# Mutating an antibody Fv against an ArsR-type helix-turn-helix protein

The surface covered by this antibody Fv is mostly helical, combining charged side chains, a hydrophobic patch and an asparagine-rich loop. It belongs to the target, a bacterial HTH ArsR-type domain-containing protein. All structures and binding outcomes here are computed, and none comes from an assay.

Target sequence: MLAKKRRKIKKQQKTPKQMEHHLKGVANHRRIEILFIVAENDGVTLDSICEIMNGNIKTISEHTKKLVQSGLINKARKGRGVAHSLSPYGKRFLKFIKYF

Starting Fv: VH: QVQLVQSGAEVKKPGSSVKVSCKASGGSISKRPIGWVRQAPGQGLEWVGSVLALIDSTNYARKFQGRVTITADKSSNIAYMELTSLRFEDTAVYYCARTHRVRSASGEEKRSFGLAVWGQGTTVTVSS VL: QSALTQPPSASGSPGQSVTISCTGTYNDVGRYNSVSWYQQHAGKVPKLMIFEVSERPSGVPDRFSGSKSGNTASLTVSGLQAEDEADYYCSSFVEDSNIYVFGGGTKLTVL

Modelled complex:
């Protein structure tokens, strides 16, 4: 694609308040583990996440909701289950914390 | 069914290190965390820590933080626990263990927090 | 020392019932249903007897049962048999810390 034009040049950084919102979403070691699990298993279900990380289903469900609210993962219905995937921000954030 | 087979007994001097292996067969070590539990002679069970091999995530009990390293090699299906700066009180049997789906008395297979699969144990003796 | 408190010993005659307690806190025993019980005969590896407070694995005799009230879990062994003589450990998975904690163990003697 042509690198974009005017829209593309805006290098708008997130405000400190927006940064706080995303950072609070991952300020928990179990939520960070979920991000890595979703990265390794795109489309993973809640039940599989719980199995992989030895998690309580109510607790892991709450963590995934917080990750969605923070804009780091997306949920999509896939058959009878709910598939989890990294959002574009989730992919960037994971790259950042991997090399932290 | 997953089986866990551990390395043989070790005799070590104080101040040295020990590395115990735990090989899984009948299933991948990536599927669930592999944990380590120790038992000193005449004493109870004590959690050491675990590794989730899929993402190389470790979690150590506070007592062992700084002295223990738990790793996993997915290609060989082996987990390791290394304990450094050994003391006499580290003399114990070290088990690897993990959860498994458990068939309940009703016949339903369920995920469980119970450690259903145990290695045979590795005796580590720290003596001068 | 141990995160969960068990009596160090318990005893009963054949055919009687014995209850072993396991007391912790809200965050380790009370909050979630992740208590398990293990039986360990001398020189053997622990065997899972009860999981999720009250669930019994297939192959474990129905005289073994578990319950919980508040921050105390209980293992009851009814119809006591000589083979039940062993050490019994409770455990819980502490979700916030992502670790297991164990009781100190109870030596069950069959008289």
């Amino acid at each position: 694609m042509l690198a974009k034009k005017r829209r593309k040049i805006k290098k708008q950084q997130k405000t400190p308040k927006q940064m706080e919102h995303h950072l609070k979403g991952v300020a928990n070691h179990r939520r960070i583990e979920i991000l890595f699990i979703v990265a390794e298993n795109d489309g993973v279900t809640l039940d599989s996440i719980c199995e992989i990380m030895n998690g309580n289903i109510k607790t892991i469900s709450e963590h995934t909701k917080k990750l969605v609210q923070s804009g780091l993962i997306n949920k999509a219905r896939k058959g009878r289950g709910v598939a989890h995937s990294l959002s574009p921000y989730g992919k960037r954030f994971l790259k950042f914390i991997k090399y932290f | 069914q997953v089986q866990l087979v551990q390395s043989g007994a070790e005799v070590k001097k104080p101040g040295s290190s020990v590395k115990v292996s735990c090989k899984a067969s009948g299933g991948s070590i990536s599927k669930r965390p592999i944990g380590w539990v120790r038992q000193a002679p005449g004493q109870g069970l004590e959690w050491v820590g675990s590794v989730l091999a899929l993402i190389d995530s470790t979690n150590y009990a506070r007592k062992f933080q700084g002295r223990v390293t738990i790793t996993a090699d997915k290609s060989s299906n082996i987990a390791y626990m290394e304990l450094t700066s050994l003391r006499f009180e580290d003399t114990a049997v070290y088990y690897c263990a993990r959860t498994h789906r458990v068939r309940s008395a009703s016949g339903e297979e369920k995920r469980s927090f119970g450690l259903a699969v145990w290695g045979q144990g590795t005796t580590v003796t720290v003596s001068s | 020392q141990s995160a969960l408190t068990q009596p160090p010993s318990a005893s009963g005659s054949p055919g009687q019932s014995v209850t072993i307690s396991c007391t912790g806190t809200y965050n380790d025993v009370g909050r979630y249903n992740s208590v398990s019980w293990y039986q360990q005969h001398a020189g053997k590896v622990p065997k899972l007897m009860i999981f999720e407070v009250s669930e019994r694995p297939s192959g474990v005799p129905d005289r073994f049962s578990g319950s919980k009230s508040g921050n105390t879990a209980s293992l009851t062994v009814s119809g006591l048999q000589a083979e039940d003589e062993a050490d019994y450990y409770c455990s819980s998975f502490v979700e916030d810390s992502n670790i297991y904690v164990f009781g100190g163990g109870t030596k069950l003697t069959v008289l």

Numbering is sequential along each chain, with antibody residues marked VH or VL. At the outset, VH faces the target's acidic Asp47 and Glu51 and hydrophobic Phe36, Ile37, Ile52 and Met53. VL reaches target Arg30, and both chains meet target Asn54. Each variant is built on and compared with the parent sequence, the best design so far.

## 1. VL F93Y

VL Phe93, in CDR-L3, only grazes target Arg30 and Asn54. Versus the parent sequence, F93Y is predicted to bind better.

The tyrosine packs against target Asn54 and hydrogen-bonds to its backbone. Elsewhere, VH Lys31 gains a backbone hydrogen bond to target Ile52 and VH Leu54 reaches target Ile37, while VH Leu52 leaves target Ile52 and VL Glu95 leaves target Thr59. The hydroxyl plausibly suits this polar loop, although the wider adjustments may share the credit. This variant becomes the parent sequence.

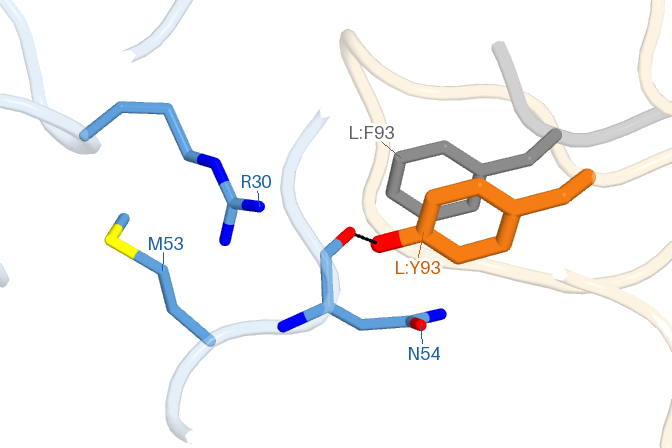
VL F93Y beside target Arg30, Met53 and Asn54, with the old side chain gray, the new one orange and target residues blue. Here and below, any dashes link polar atoms that lie close in one sampled model; the text follows the consensus of the predictions, so the two can differ.

## 2. VH L54V

VH Leu54, in CDR-H2, rests on target Ile37, Glu40, Asn41 and Ile52. Next to the parent sequence, the L54V variant binds worse in the prediction.

Valine keeps only target Ile52. Shorter and branched at the β-carbon, it probably cannot span the patch, and leucine stays.

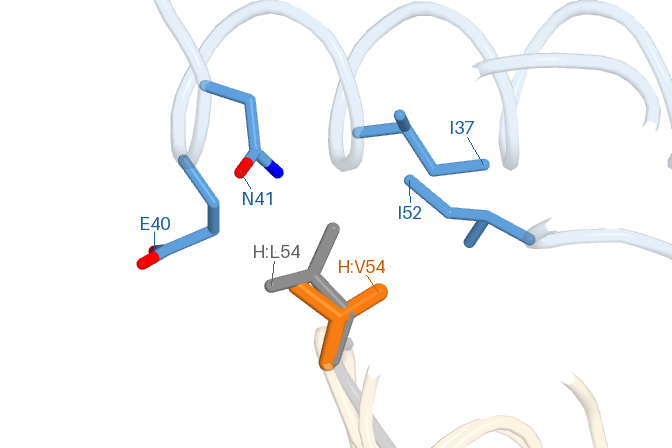
VH L54V with target Ile37, Glu40, Asn41 and Ile52.

## 3. VH A53P and T99P

VH Ala53, in CDR-H2, has no lasting target contact, and VH Thr99, in CDR-H3, brushes target Asn54. Against the target, this variant is predicted to perform better than the parent sequence.

The contacts at both positions are unchanged and do not explain the gain. Proline restricts the backbone and may hold a loop in its binding shape, but neither mutation can be credited individually. Both join the parent sequence.

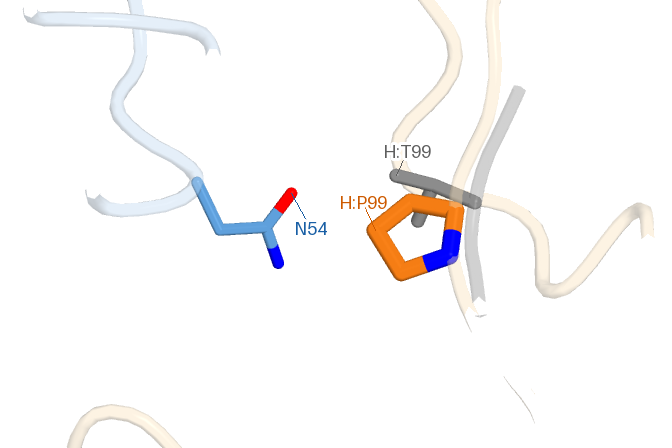
VH T99P near target Asn54.

## 4. VH R103E and VL S34Y

Neither VH Arg103, in CDR-H3, nor VL Ser34, in CDR-L1, steadily touches the target. In comparison to the parent sequence, the binder carrying both mutations shows little change in predicted affinity.

The glutamate makes no steady contact, while the tyrosine hydrogen-bonds to target Asn56. VH Lys74 gains a salt bridge to target Glu40, and VL Asn98 a hydrogen bond to target His29. Such polar contacts may only replace interactions with water. The parent sequence stands.

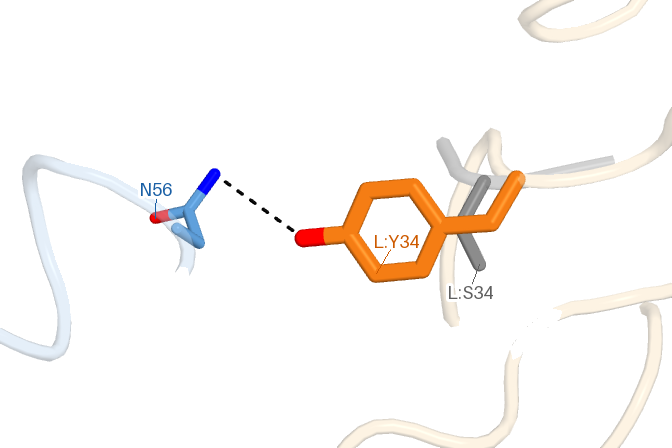
VL S34Y with target Asn56.

## 5. VH S30T and VL S34Y

VH Ser30, in CDR-H1, skims target Ile52, and VL Ser34 has no regular partner. With both mutations in place, the modelled Fv engages the target about as well as the parent sequence does.

Threonine touches just as lightly. The tyrosine's bond to target Asn56 and the bridge from VH Lys74 to target Glu40 recur without evident benefit. Neither mutation is kept.

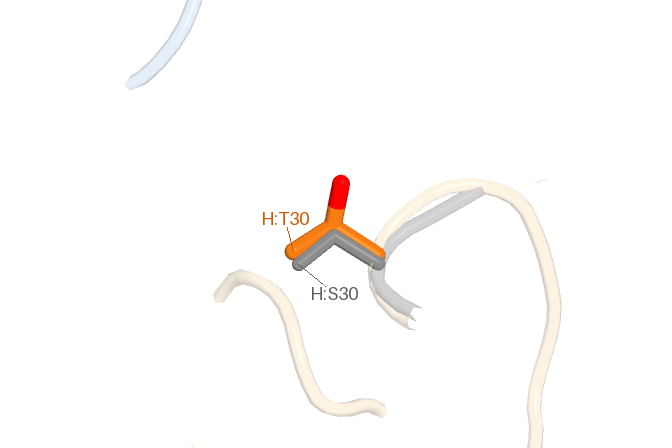
VH S30T, with no target residue close enough to draw.

## 6. VL S34Y

VL Ser34, which does not engage the target, now changes alone. Predicted affinity remains at about the level of the parent sequence.

Tyrosine again bonds to target Asn56, suggesting that a reproducible hydrogen bond need not be a valuable one. Serine stays.

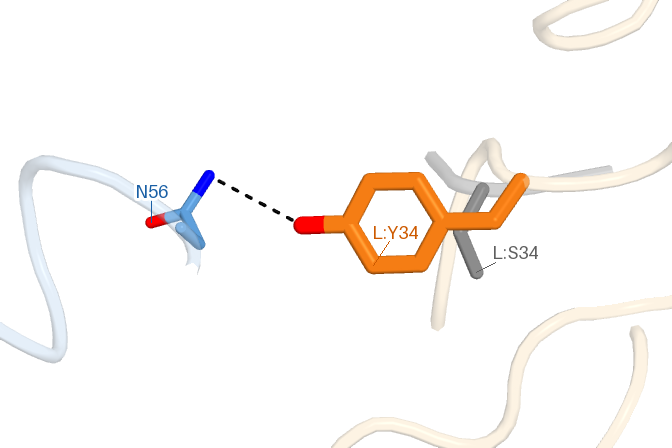
VL S34Y and target Asn56.

## 7. VH R103E

Here the sole mutation reverses the charge of VH Arg103, which lacks a target partner. Versus the parent sequence, R103E is predicted to bind about equally well.

Glutamate finds no partner either, so charge probably matters little here. Arginine remains.

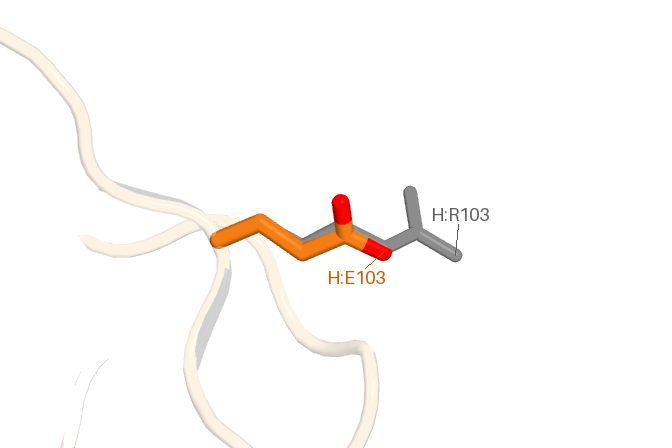
VH R103E, too far from the target for any of its residues to appear.

## 8. VH R103E and VL V29I

VL Val29, in CDR-L1, is as uninvolved with the target as VH Arg103. Next to the parent sequence, this variant is expected to bind similarly.

Neither replacement makes steady contact, so isoleucine's extra carbon apparently offers the interface nothing. Both are set aside.

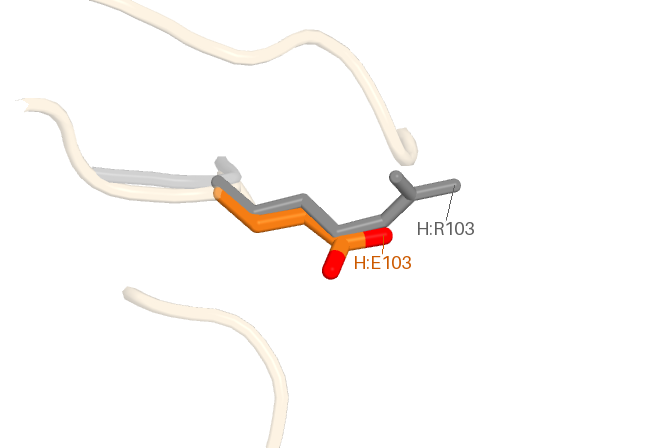
VH R103E, with no target residue in drawing range.

## 9. VH L52R and L54I

In CDR-H2, VH Leu52 packs against target Met53, and VH Leu54 against target Ile37, Glu40, Asn41 and Ile52. Against the target, this variant is predicted to perform far worse than the parent sequence.

Arginine still packs on target Met53, bonds to its backbone and forms a salt bridge with target Glu33, but lies close to the positive target Arg30. Isoleucine, like valine, keeps only target Ile52. VH Ile55 loses target Phe36 and VH Ser57 loses target Glu33.

Repulsion and poorer packing probably outweigh the gains, which include backbone hydrogen bonds between CDR-L3 and target Arg30. Each mutation's share is unknown, and both leucines stay.

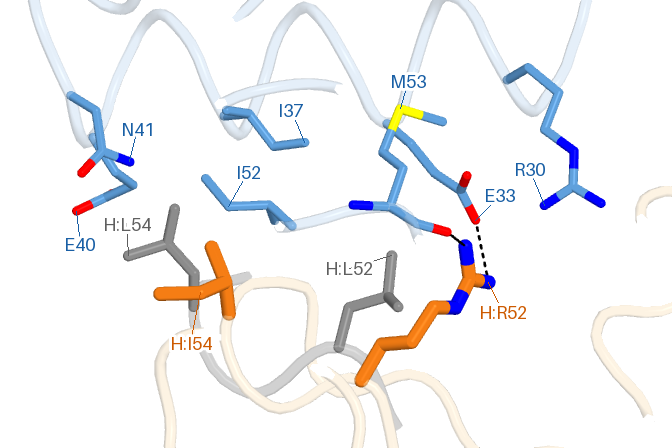
VH L52R and L54I among target Arg30, Glu33, Ile37, Glu40, Asn41, Ile52 and Met53.

## 10. VH R111F and VL I99E

VH Arg111, in CDR-H3, lies against target Cys50 and Glu51 and hydrogen-bonds to the backbone of target Gly55. VL Ile99, in CDR-L3, has no steady contact. In comparison to the parent sequence, this variant shows a loss of predicted affinity.

Phenylalanine packs on target Glu51 and Asn54, and the glutamate finds no partner. Losing a hydrogen-bond donor and a positive charge beside an acidic surface is the likely cost, though I99E may contribute. Neither is adopted.

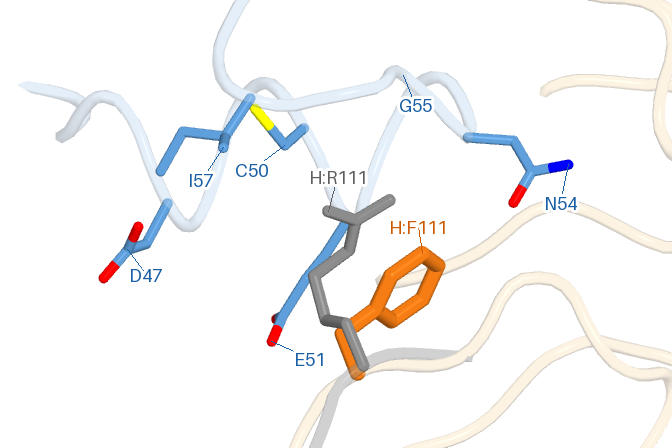
VH R111F with target Asp47, Cys50, Glu51, Asn54, Gly55 and Ile57.

## 11. VH R32E and R111F

VH Arg32, in CDR-H1, forms a salt bridge with target Glu51, while VH Arg111 contacts target Cys50, Glu51 and Gly55. With both mutations in place, predicted engagement is far worse than for the parent sequence.

The new glutamate scarcely reaches target Glu51 and Ile52, and phenylalanine packs only on target Glu51. VH Leu54 loses target Asn41, though VL Asn98 bonds to target His29. Removing both positive charges and adding a negative one probably suits this acidic region poorly. Both arginines are retained.

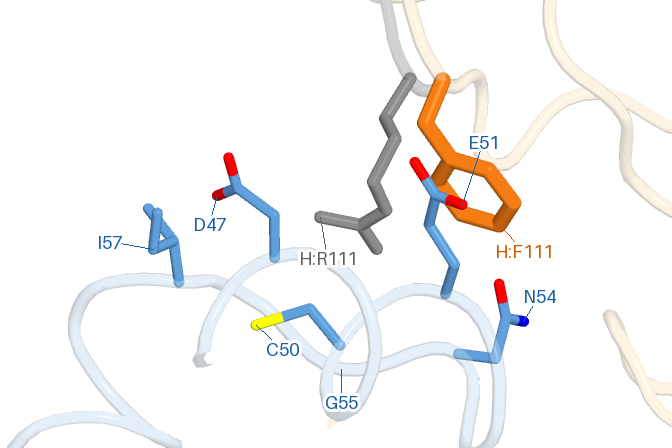
VH R111F facing target Asp47, Cys50, Glu51, Asn54, Gly55 and Ile57.

## 12. VH H100N

VH His100 sits in CDR-H3 without a persistent target contact. Computed affinity with H100N is essentially that of the parent sequence.

Asparagine is equally disengaged, which probably explains the tolerance. Histidine stays.

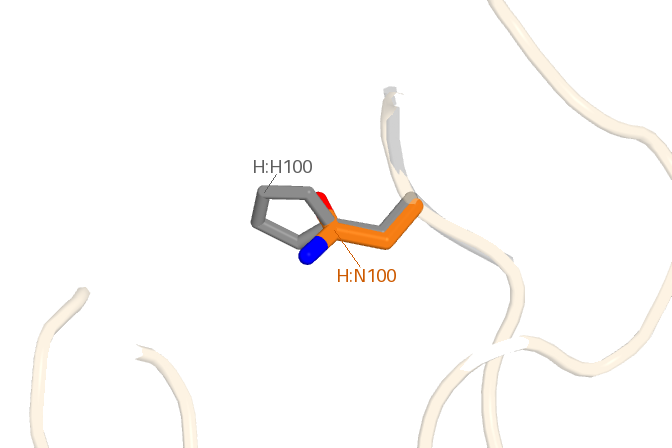
VH H100N, with no target residue near enough to show.

## 13. VH H100N and S104A

VH Ser104, also in CDR-H3, has no more target contact than VH His100. Versus the parent sequence, the pair is predicted to bind about equally well.

Neither new side chain engages the target, and the parent sequence is unchanged.

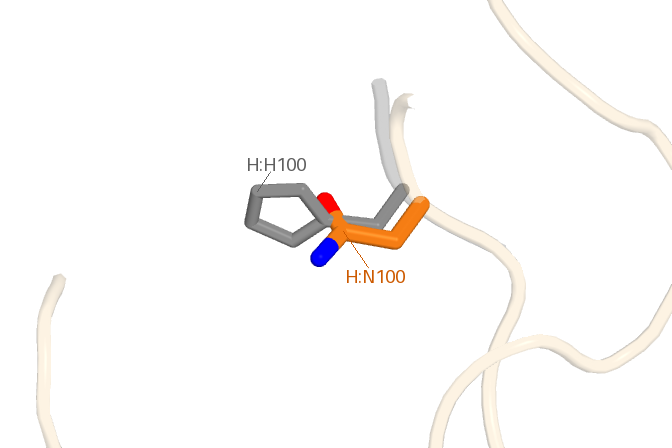
VH H100N, without any target residue in drawing range.

## 14. VH S30T

VH Ser30, which grazes target Ile52, is mutated alone. Next to the parent sequence, the S30T variant binds comparably in the model.

The contact remains faint, so the added methyl group seems to find little to pack against. Serine is kept.

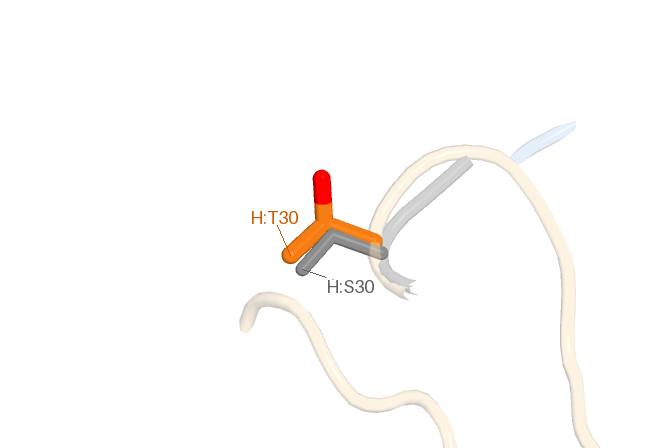
VH S30T, with no target residue near enough to include.

## 15. VH S30K and VL Y93I

VH Ser30 skims target Ile52. VL Tyr93 hydrogen-bonds to target Arg30 and the backbone of target Asn54, against which it also packs. This variant is predicted to perform on par with the parent sequence.

Lysine barely reaches target Ile52, isoleucine only brushes target Asn54, and VH Leu54 loses target Asn41. However, VL Asp96 now forms a salt bridge with target Arg30, packs on target Thr59 and hydrogen-bonds to target His63. These contacts may compensate, so the tyrosine appears helpful but replaceable. Neither mutation is carried forward.

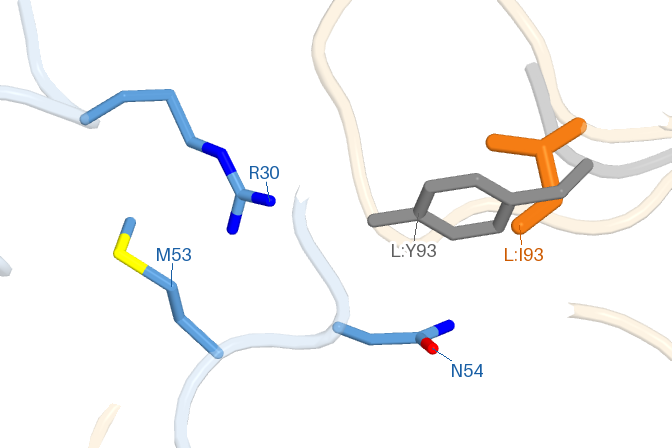
VL Y93I beside target Arg30, Met53 and Asn54.

## 16. VH P33R and S104A

VH Pro33, in CDR-H1, packs against target Asn54, whereas VH Ser104 has no steady partner. In comparison to the parent sequence, this variant shows a large loss of predicted affinity.

Arginine gives up target Asn54 and pairs with target Glu33, close to the like-charged target Arg30. VH Leu52 loses target Met53 and VH Leu54 loses target Asn41, although VH Lys31 and Arg32 gain contacts. Alanine remains disengaged and was tolerated alongside H100N, so the arginine's bulk and charge are the probable cause. The variant is discarded.

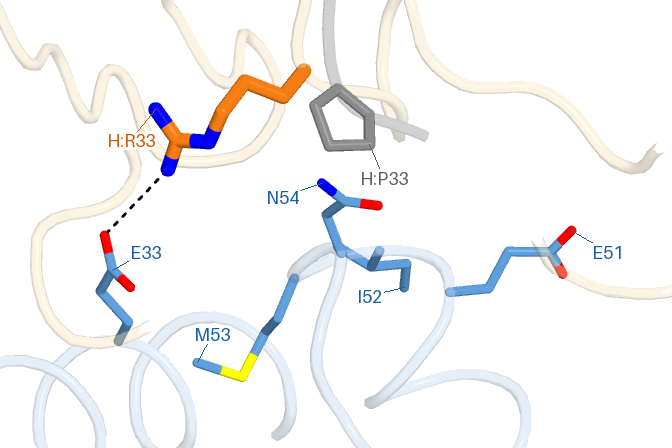
VH P33R with target Glu33, Glu51, Ile52, Met53 and Asn54.

## 17. VH S104A

VH Ser104, with no lasting target contact, changes by itself. With S104A in place, the target is expected to be engaged about as well as by the parent sequence.

Alanine makes no steady contact, which further implicates P33R in the preceding loss. Serine remains.

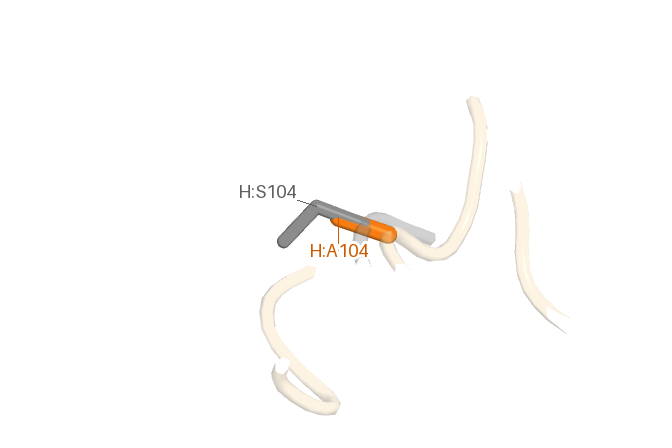
VH S104A, with no target residue close enough to display.

## 18. VL D96L

VL Asp96, in CDR-L3, lightly touches target His29. Predicted affinity with D96L stays close to that of the parent sequence.

Leucine has no steady contact, while VL Asn98 gains a hydrogen bond to target His29. The aspartate seems to contribute little in this setting, and the mutation is not adopted.

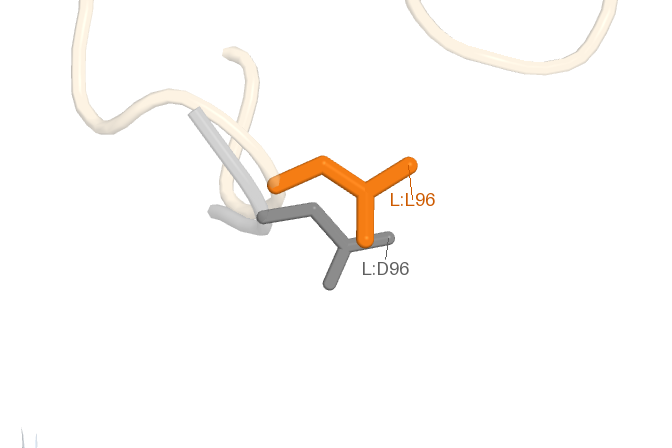
VL D96L, with no target residue within drawing distance.

## The final design

The best design overall is variant 3, carrying VL F93Y, VH A53P and VH T99P. It is predicted to bind far better than the starting Fv, with a confidently modelled interface.

Final Fv: VH: QVQLVQSGAEVKKPGSSVKVSCKASGGSISKRPIGWVRQAPGQGLEWVGSVLPLIDSTNYARKFQGRVTITADKSSNIAYMELTSLRFEDTAVYYCARPHRVRSASGEEKRSFGLAVWGQGTTVTVSS VL: QSALTQPPSASGSPGQSVTISCTGTYNDVGRYNSVSWYQQHAGKVPKLMIFEVSERPSGVPDRFSGSKSGNTASLTVSGLQAEDEADYYCSSYVEDSNIYVFGGGTKLTVL

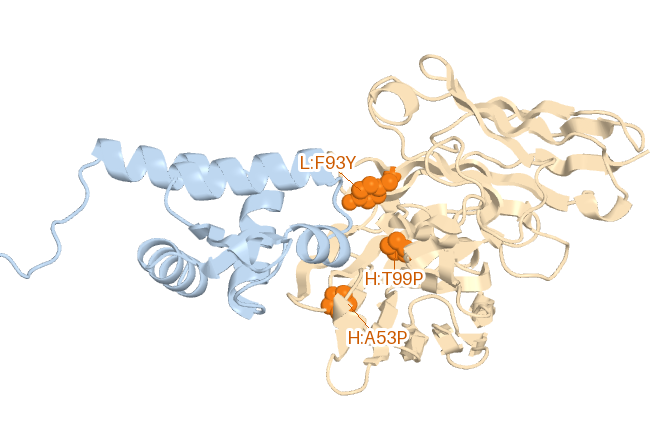
The final complex, with the target pale blue, the binder pale orange and side chains that differ from the start as orange spheres.

## What this target wants from a binder

The predictions favor positive side chains facing target Asp47 and Glu51: VH Arg32 and Arg101 supply salt bridges, and VH Arg111 packs alongside. On the hydrophobic patch, they favor the aliphatic VH Leu52, Leu54 and Ile55, with leucine's reach preferred at VH position 54.

Around target Asn54, the favored arrangement is compact VH Pro33, aromatic VH Phe113 and hydrogen-bonding VL Tyr93 and Tyr100. Prolines at VH positions 53 and 99 are favored as a pair, perhaps for loop shape.

The predictions argue against β-branched residues at VH position 54, removing the arginines near target Glu51, and placing arginine at VH position 33 or 52, where reaching target Glu33 also means approaching target Arg30. Peripheral mutations mostly leave predicted affinity unchanged, even when they add a hydrogen bond.